# Shaping a helical minibinder against UPF0352 protein YPO1261

The target is UPF0352 protein YPO1261/y2923/YP_0880: MPQSSRYSDEHVEQLLSELVSVLEKHRTPTDLSLMVLGNMVTNLINTSIAPAQRKVLARSFAEALQASVREDKAH

The starting binder has 79 residues: SSEEAKQKAYEEKDRLAEKMKKGEITPEEFIEMMGDYIKKEKKKHADDPKLIMRLFMIHIESALIGVEMMDELAKAANQ

Co-folded model of the target and the binder:
Amino acid sequence: MPQSSRYSDEHVEQLLSELVSVLEKHRTPTDLSLMVLGNMVTNLINTSIAPAQRKVLARSFAEALQASVREDKAH
Amino acid sequence: SSEEAKQKAYEEKDRLAEKMKKGEITPEEFIEMMGDYIKKEKKKHADDPKLIMRLFMIHIESALIGVEMMDELAKAANQ
Repeated sequence: MPQSSRYSDEHVEQLLSELVSVLEKHRTPTDLSLMVLGNMVTNLINTSIAPAQRKVLARSFAEALQASVREDKAH
Repeated sequence: SSEEAKQKAYEEKDRLAEKMKKGEITPEEFIEMMGDYIKKEKKKHADDPKLIMRLFMIHIESALIGVEMMDELAKAANQ
């Protein structure tokens, strides 16, 4: 039996929408938004992940981000 | 379809996670294999932003599963 995600699409989309709304409410430009979001990810890793494993997770996060942005160069 | 690709990604995660729990692959190999799988799926479906978001989430979830197993093995080695 396949295992689905612990989190519903609806719940994730609601959280994303609320976070985006905070940034839009403050008219946050892209550079500040990236600075804030980067610090939030860093803080979550530093507070929620065992020290020995922080770099492994941070690397995985960076690789996941790279894979998700469009790299449409040769096509 | 997008739903099929999502379901297959969860099935691959479950398949590889079972191998890791049985000791057939290491947590590091699990993370790498899932990362490679997800990168290929994102490339195939680059024009589907909702699927890309879900694949990002599956990738992070897989990394967390692998990290948790690495921590468990480290604790067992200290006992």

The target site includes a largely nonpolar helical surface (V56, L57, F61, A64, L65, A67) bordered by polar Q53, S60, E63 and S68. Another helical stretch presents V12 and L16 beside acidic D9 and E13, following a loop from S4 to S8.

All structures and outcomes here are computed rather than measured, so every effect on binding is a prediction. Each variant edits the working design, meaning the best binder so far, and is compared with it.

## Helices 2 and 3 and the periphery

Problem: How do H59T and M70H, both in binder helix 3, affect the design?

Solution: The variant ranks lower. T59 keeps histidine's contact with target A64. H70 hydrogen-bonds to target Q53 but gives up methionine's packing against V56, and binder V67 loses target L57. Reduced nonpolar contact may be the cost, though neither edit is tested alone.

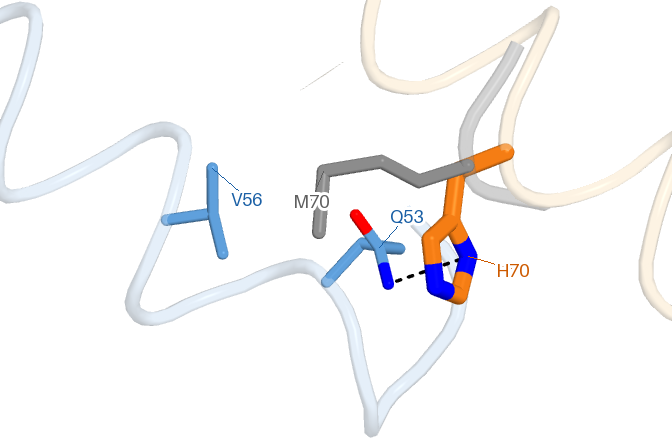
M70H beside target Q53 and V56, with the old side chain gray, the new one orange and target residues blue. In every panel, a dashed line is a polar contact in that particular model; the text counts only contacts that most of the models share.

Problem: What does K42L do in helix 2?

Solution: Its predicted effect is positive, and it enters the working design. Lysine contacts target A67 and hydrogen-bonds to S68 and the A64 backbone; leucine retains only the A67 contact. A nonpolar side chain may suit this spot because partly burying lysine costs more than its hydrogen bonds repay.

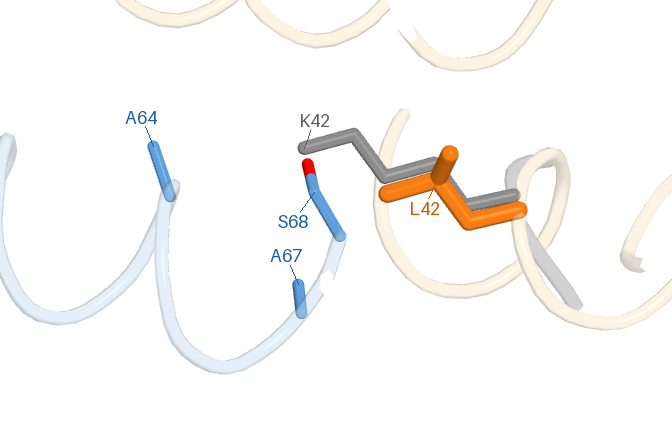
K42L with target A64, A67 and S68.

Problem: How does A5V in helix 1 fare?

Solution: It ranks about the same and is not kept. Neither alanine nor valine makes lasting contact with the target.

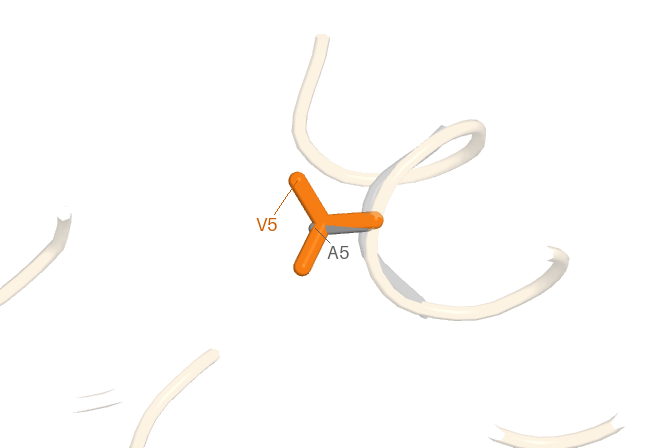
A5V, with no target residue near enough to draw.

Problem: What follows from F56S in helix 3?

Solution: The predicted effect is negative. Phenylalanine rests against target F61, A64 and L65, whereas serine only grazes A64 and S68. The small polar side chain probably leaves this hydrophobic patch uncovered.

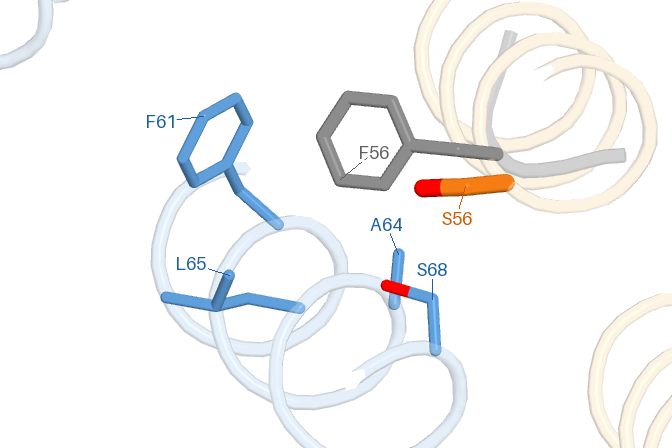
F56S with target F61, A64, L65 and S68.

Problem: What if L42M in helix 2 accompanies F56R?

Solution: This variant ranks far lower. M42 keeps target A67 and adds S68. R56 contacts target A64 and hydrogen-bonds to S68, but abandons F61 and L65. Their loss is a likely cause, as with F56S, although L42M may contribute.

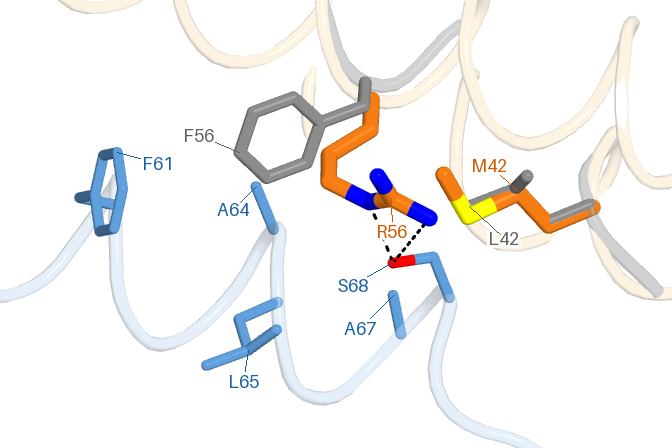
F56R and L42M with target F61, A64, L65, A67 and S68.

## Toward the ends of helix 3

Problem: Where does the combination of M53R and D71E, near opposite ends of helix 3, rank?

Solution: It ranks higher, and both edits are carried forward. M53 only skims target V12, E13 and L16, while R53 forms salt bridges with D9 and E13. Binder K50 also gains contact with target D9. Position 71 remains marginal to target A50 and Q53, so charge pairing is the likelier explanation, though it is not isolated.

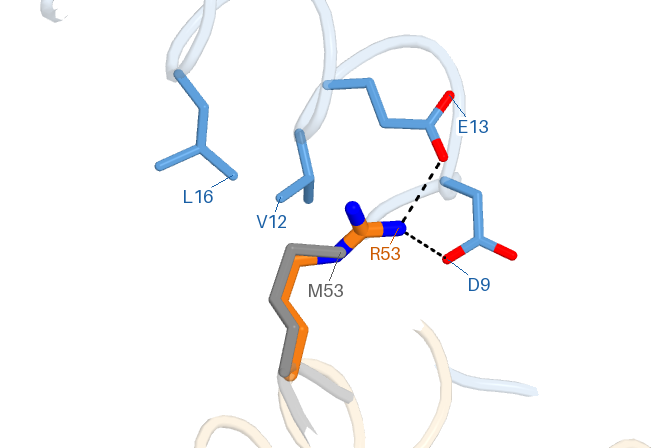
M53R with target D9, V12, E13 and L16.

Problem: What happens with R53L and E71T at those same positions?

Solution: The pair ranks lower. Leucine cannot form arginine's salt bridges and finds no stable contact, while binder K50 loses target D9. T71, like glutamate, hardly reaches target A50 and Q53. This again suggests that the acidic patch favors positive charge.

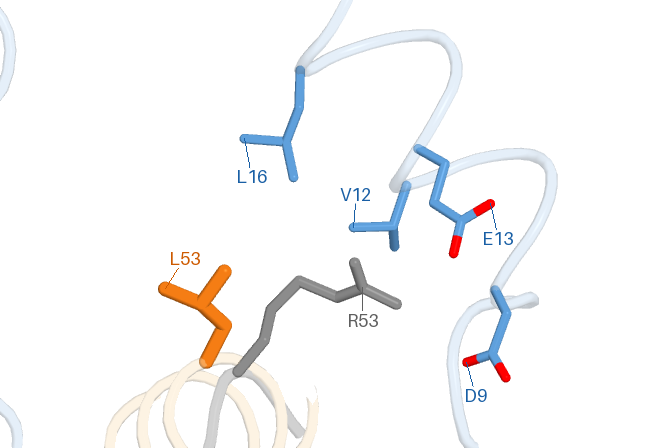
R53L with target D9, V12, E13 and L16.

Problem: What is the effect of I52V, early in helix 3?

Solution: The ranking is essentially unchanged, and I52 stays. The shorter valine keeps target S68 but loses R70, which suggests that the latter contact is dispensable.

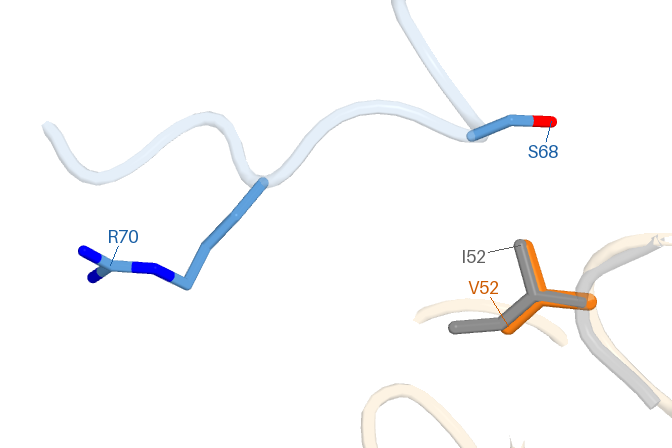
I52V with target S68 and R70.

Problem: How do D47G, in the loop before helix 3, and V67F, within that helix, fare together?

Solution: Their predicted effect is strongly negative. Glycine gives up a faint contact with target R70. F67 keeps target Q53 and V56 and adds L57, but binder M70 loses target V56. The ring may crowd its neighbors, or glycine may loosen the loop; the pair cannot separate these possibilities.

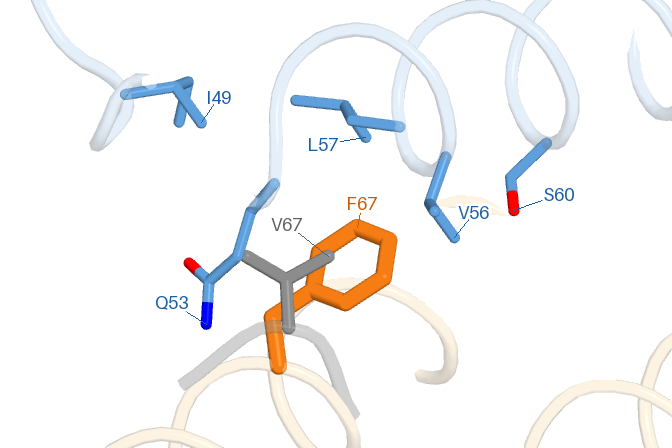
V67F with target I49, Q53, V56, L57 and S60.

## The face of helix 3 and its flanks

Problem: What comes of E11Q in helix 1 with A63M in helix 3?

Solution: The design ranks far lower. Position 11 stays off the target. M63 presses against target S60, which alanine only brushes, while binder R53 loses its salt bridge to target D9 and its packing against E13. The added bulk may shift the helix.

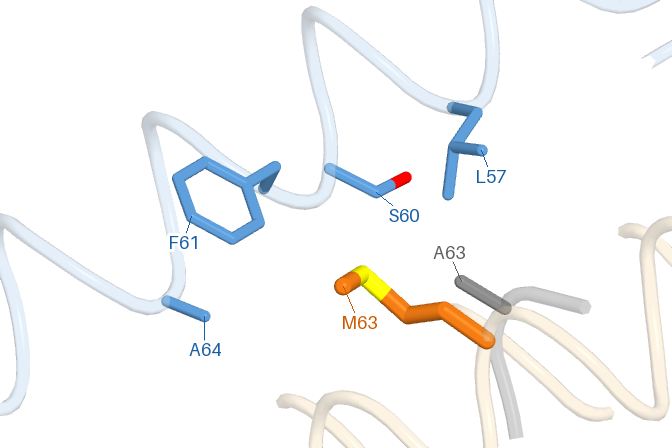
A63M with target L57, S60, F61 and A64.

Problem: And what of the loop edit A46S with A63G?

Solution: The predicted effect is neutral, and neither edit is kept. Before and after, position 46 just brushes target R70, and position 63 target L57 and S60. Small residues appear tolerated at both.

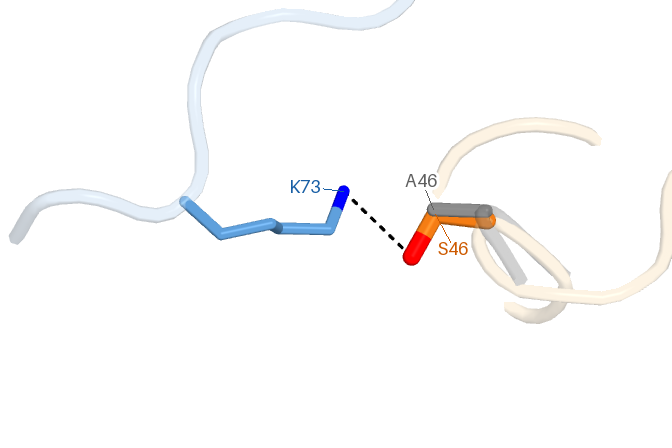
A46S with target K73.

Problem: How does K50V, at the start of helix 3, compare?

Solution: It ranks lower. Lysine lies against target D9 and forms a salt bridge with E13; valine does neither. Since the D9 contact also disappears in neutral variants, the salt bridge is probably the more important loss.

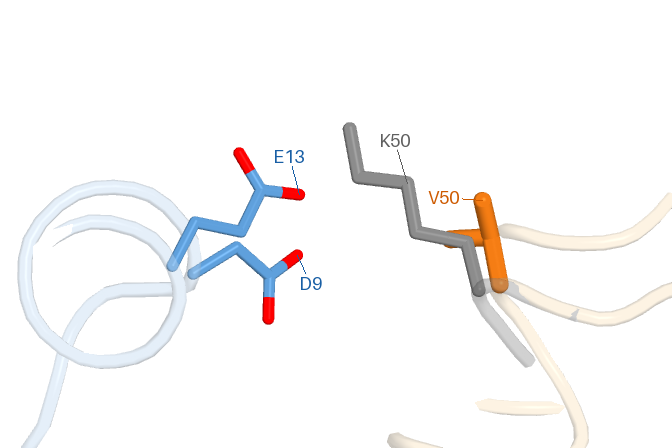
K50V with target D9 and E13.

Problem: What do I60F and M70I do in helix 3?

Solution: Together they have a large negative predicted effect. F60 adds target L57 and S60 to isoleucine's contact with F61, while I70 keeps target Q53 but loses V56. Crowding by the ring, the shorter reach of I70, or both could outweigh the added contact.

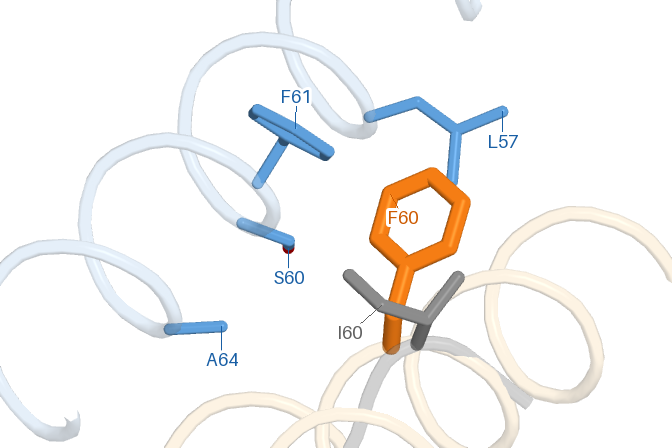
I60F with target L57, S60, F61 and A64.

Problem: Where do the adjacent helix 3 edits F56T and M57T leave the design?

Solution: It ranks far lower. T56 hydrogen-bonds to target S68 instead of covering F61, A64 and L65, while T57 still meets target V12. Binder R53 loses its bridge to target D9. New hydrogen bonds from binder Y10 and E61 apparently cannot make up for these losses.

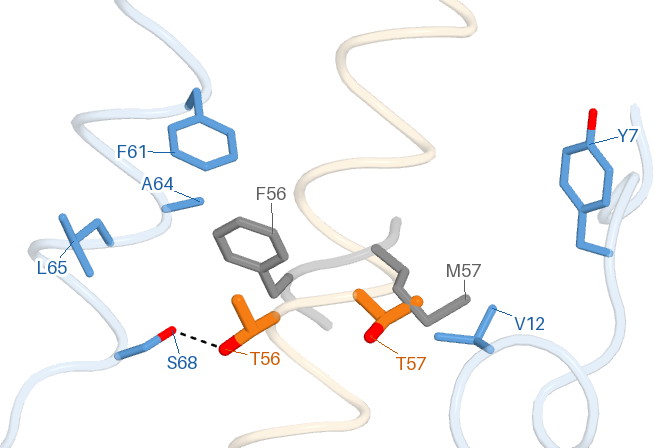
F56T and M57T with target Y7, V12, F61, A64, L65 and S68.

## Across the binder's helices

Problem: What results from Q7E in helix 1 with R53K in helix 3?

Solution: The variant ranks about level and is not adopted. E7 replaces a glancing contact with target P2 with a salt bridge to R6. K53 pairs with target E13 but no longer D9. Lysine may suffice, or the gain and loss may cancel.

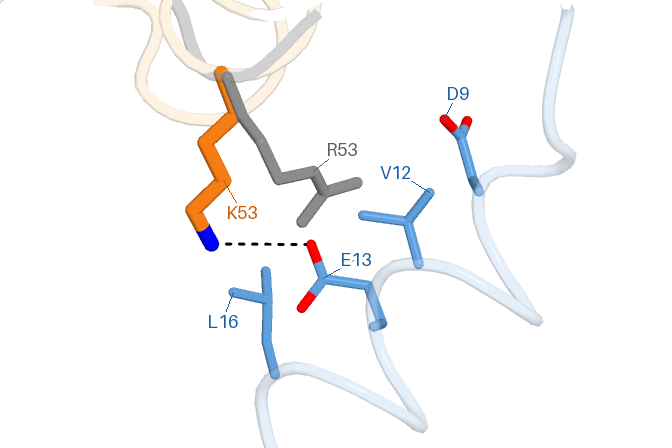
R53K with target D9, V12, E13 and L16.

Problem: How does I31L in helix 2 fare with H59R in helix 3?

Solution: The predicted effect is positive, and both join the working design. R59 preserves histidine's contact with target A64, adds S60 and forms a salt bridge with E63. Position 31 remains at the fringe of target V56 and S60. Arginine's reach and charge plausibly explain the gain, but I31L may share in it.

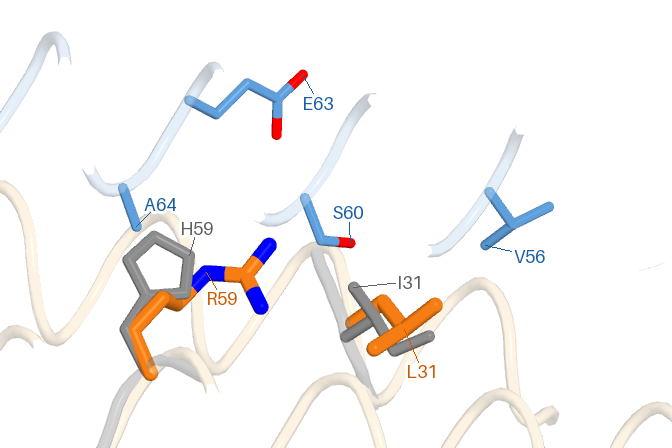
H59R and I31L with target V56, S60, E63 and A64.

Problem: What does K6F do in helix 1?

Solution: It ranks lower. Lysine lightly touches target R6 and D9, and phenylalanine just reaches S5. Elsewhere, binder K50 loses its bridge to target E13, and binder R54 and M57 lose target Y7. The cost may therefore be indirect.

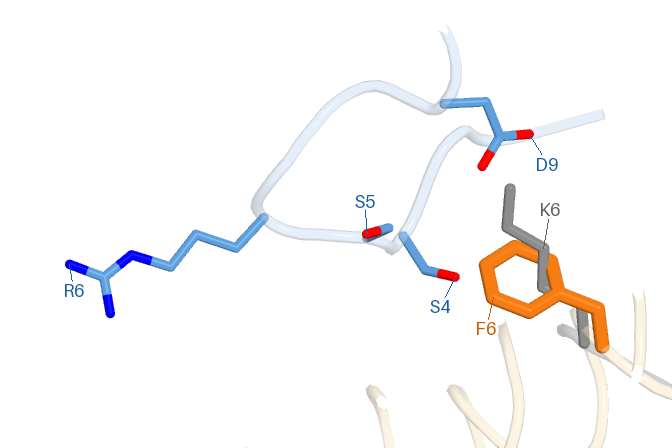
K6F with target S4, S5, R6 and D9.

Problem: What is the outcome of I60L in helix 3?

Solution: The predicted effect is negative, so I60 stays. Both isomers sit against target F61, and the contacts do not explain the difference.

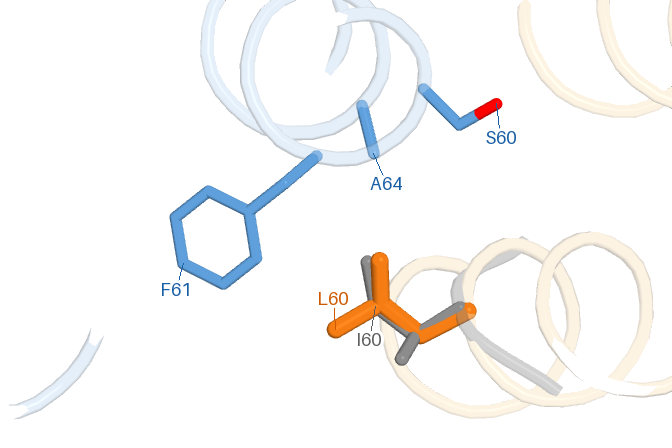
I60L with target S60, F61 and A64.

## The whole interface

The best design carries I31L, K42L, M53R, H59R and D71E. It ranks far higher than the start, and its interface is predicted with confidence.

Its sequence is: SSEEAKQKAYEEKDRLAEKMKKGEITPEEFLEMMGDYIKKELKKHADDPKLIRRLFMIRIESALIGVEMMEELAKAANQ

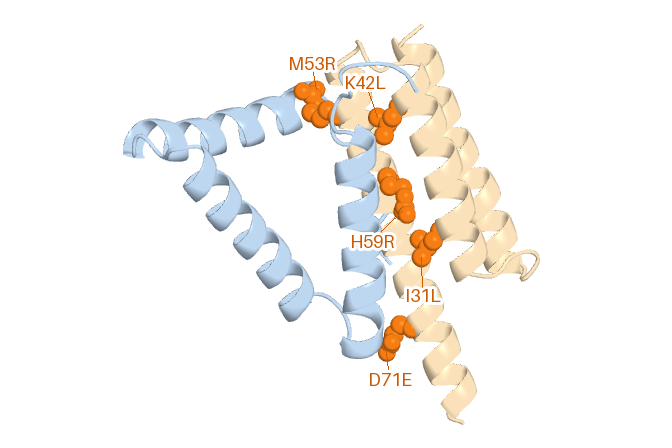
The final complex, with the target pale blue, the binder pale orange and side chains that differ from the start as orange spheres.

The predictions favor a nonpolar face on binder helix 3. F56 covers target F61, A64 and L65, and I60 also meets target F61. Binder M57 lies against target Y7 and V12, while binder L64, V67 and M70 cover the patch around target V56 and L57. On helix 2, leucine is preferred to lysine at position 42, beside target A67.

Around this face, they favor long, positively charged side chains opposite the target's acids: binder K50, R53 and R54 toward target D9 and E13, and binder R59 toward target E63.

They disfavor polar or charged replacements for binder F56, leucine at 60, and nonpolar replacements for K6, K50 or R53. Extra bulk at binder positions 60, 63 or 67 and replacement of M70 also appear unfavorable, although that evidence comes only from paired edits.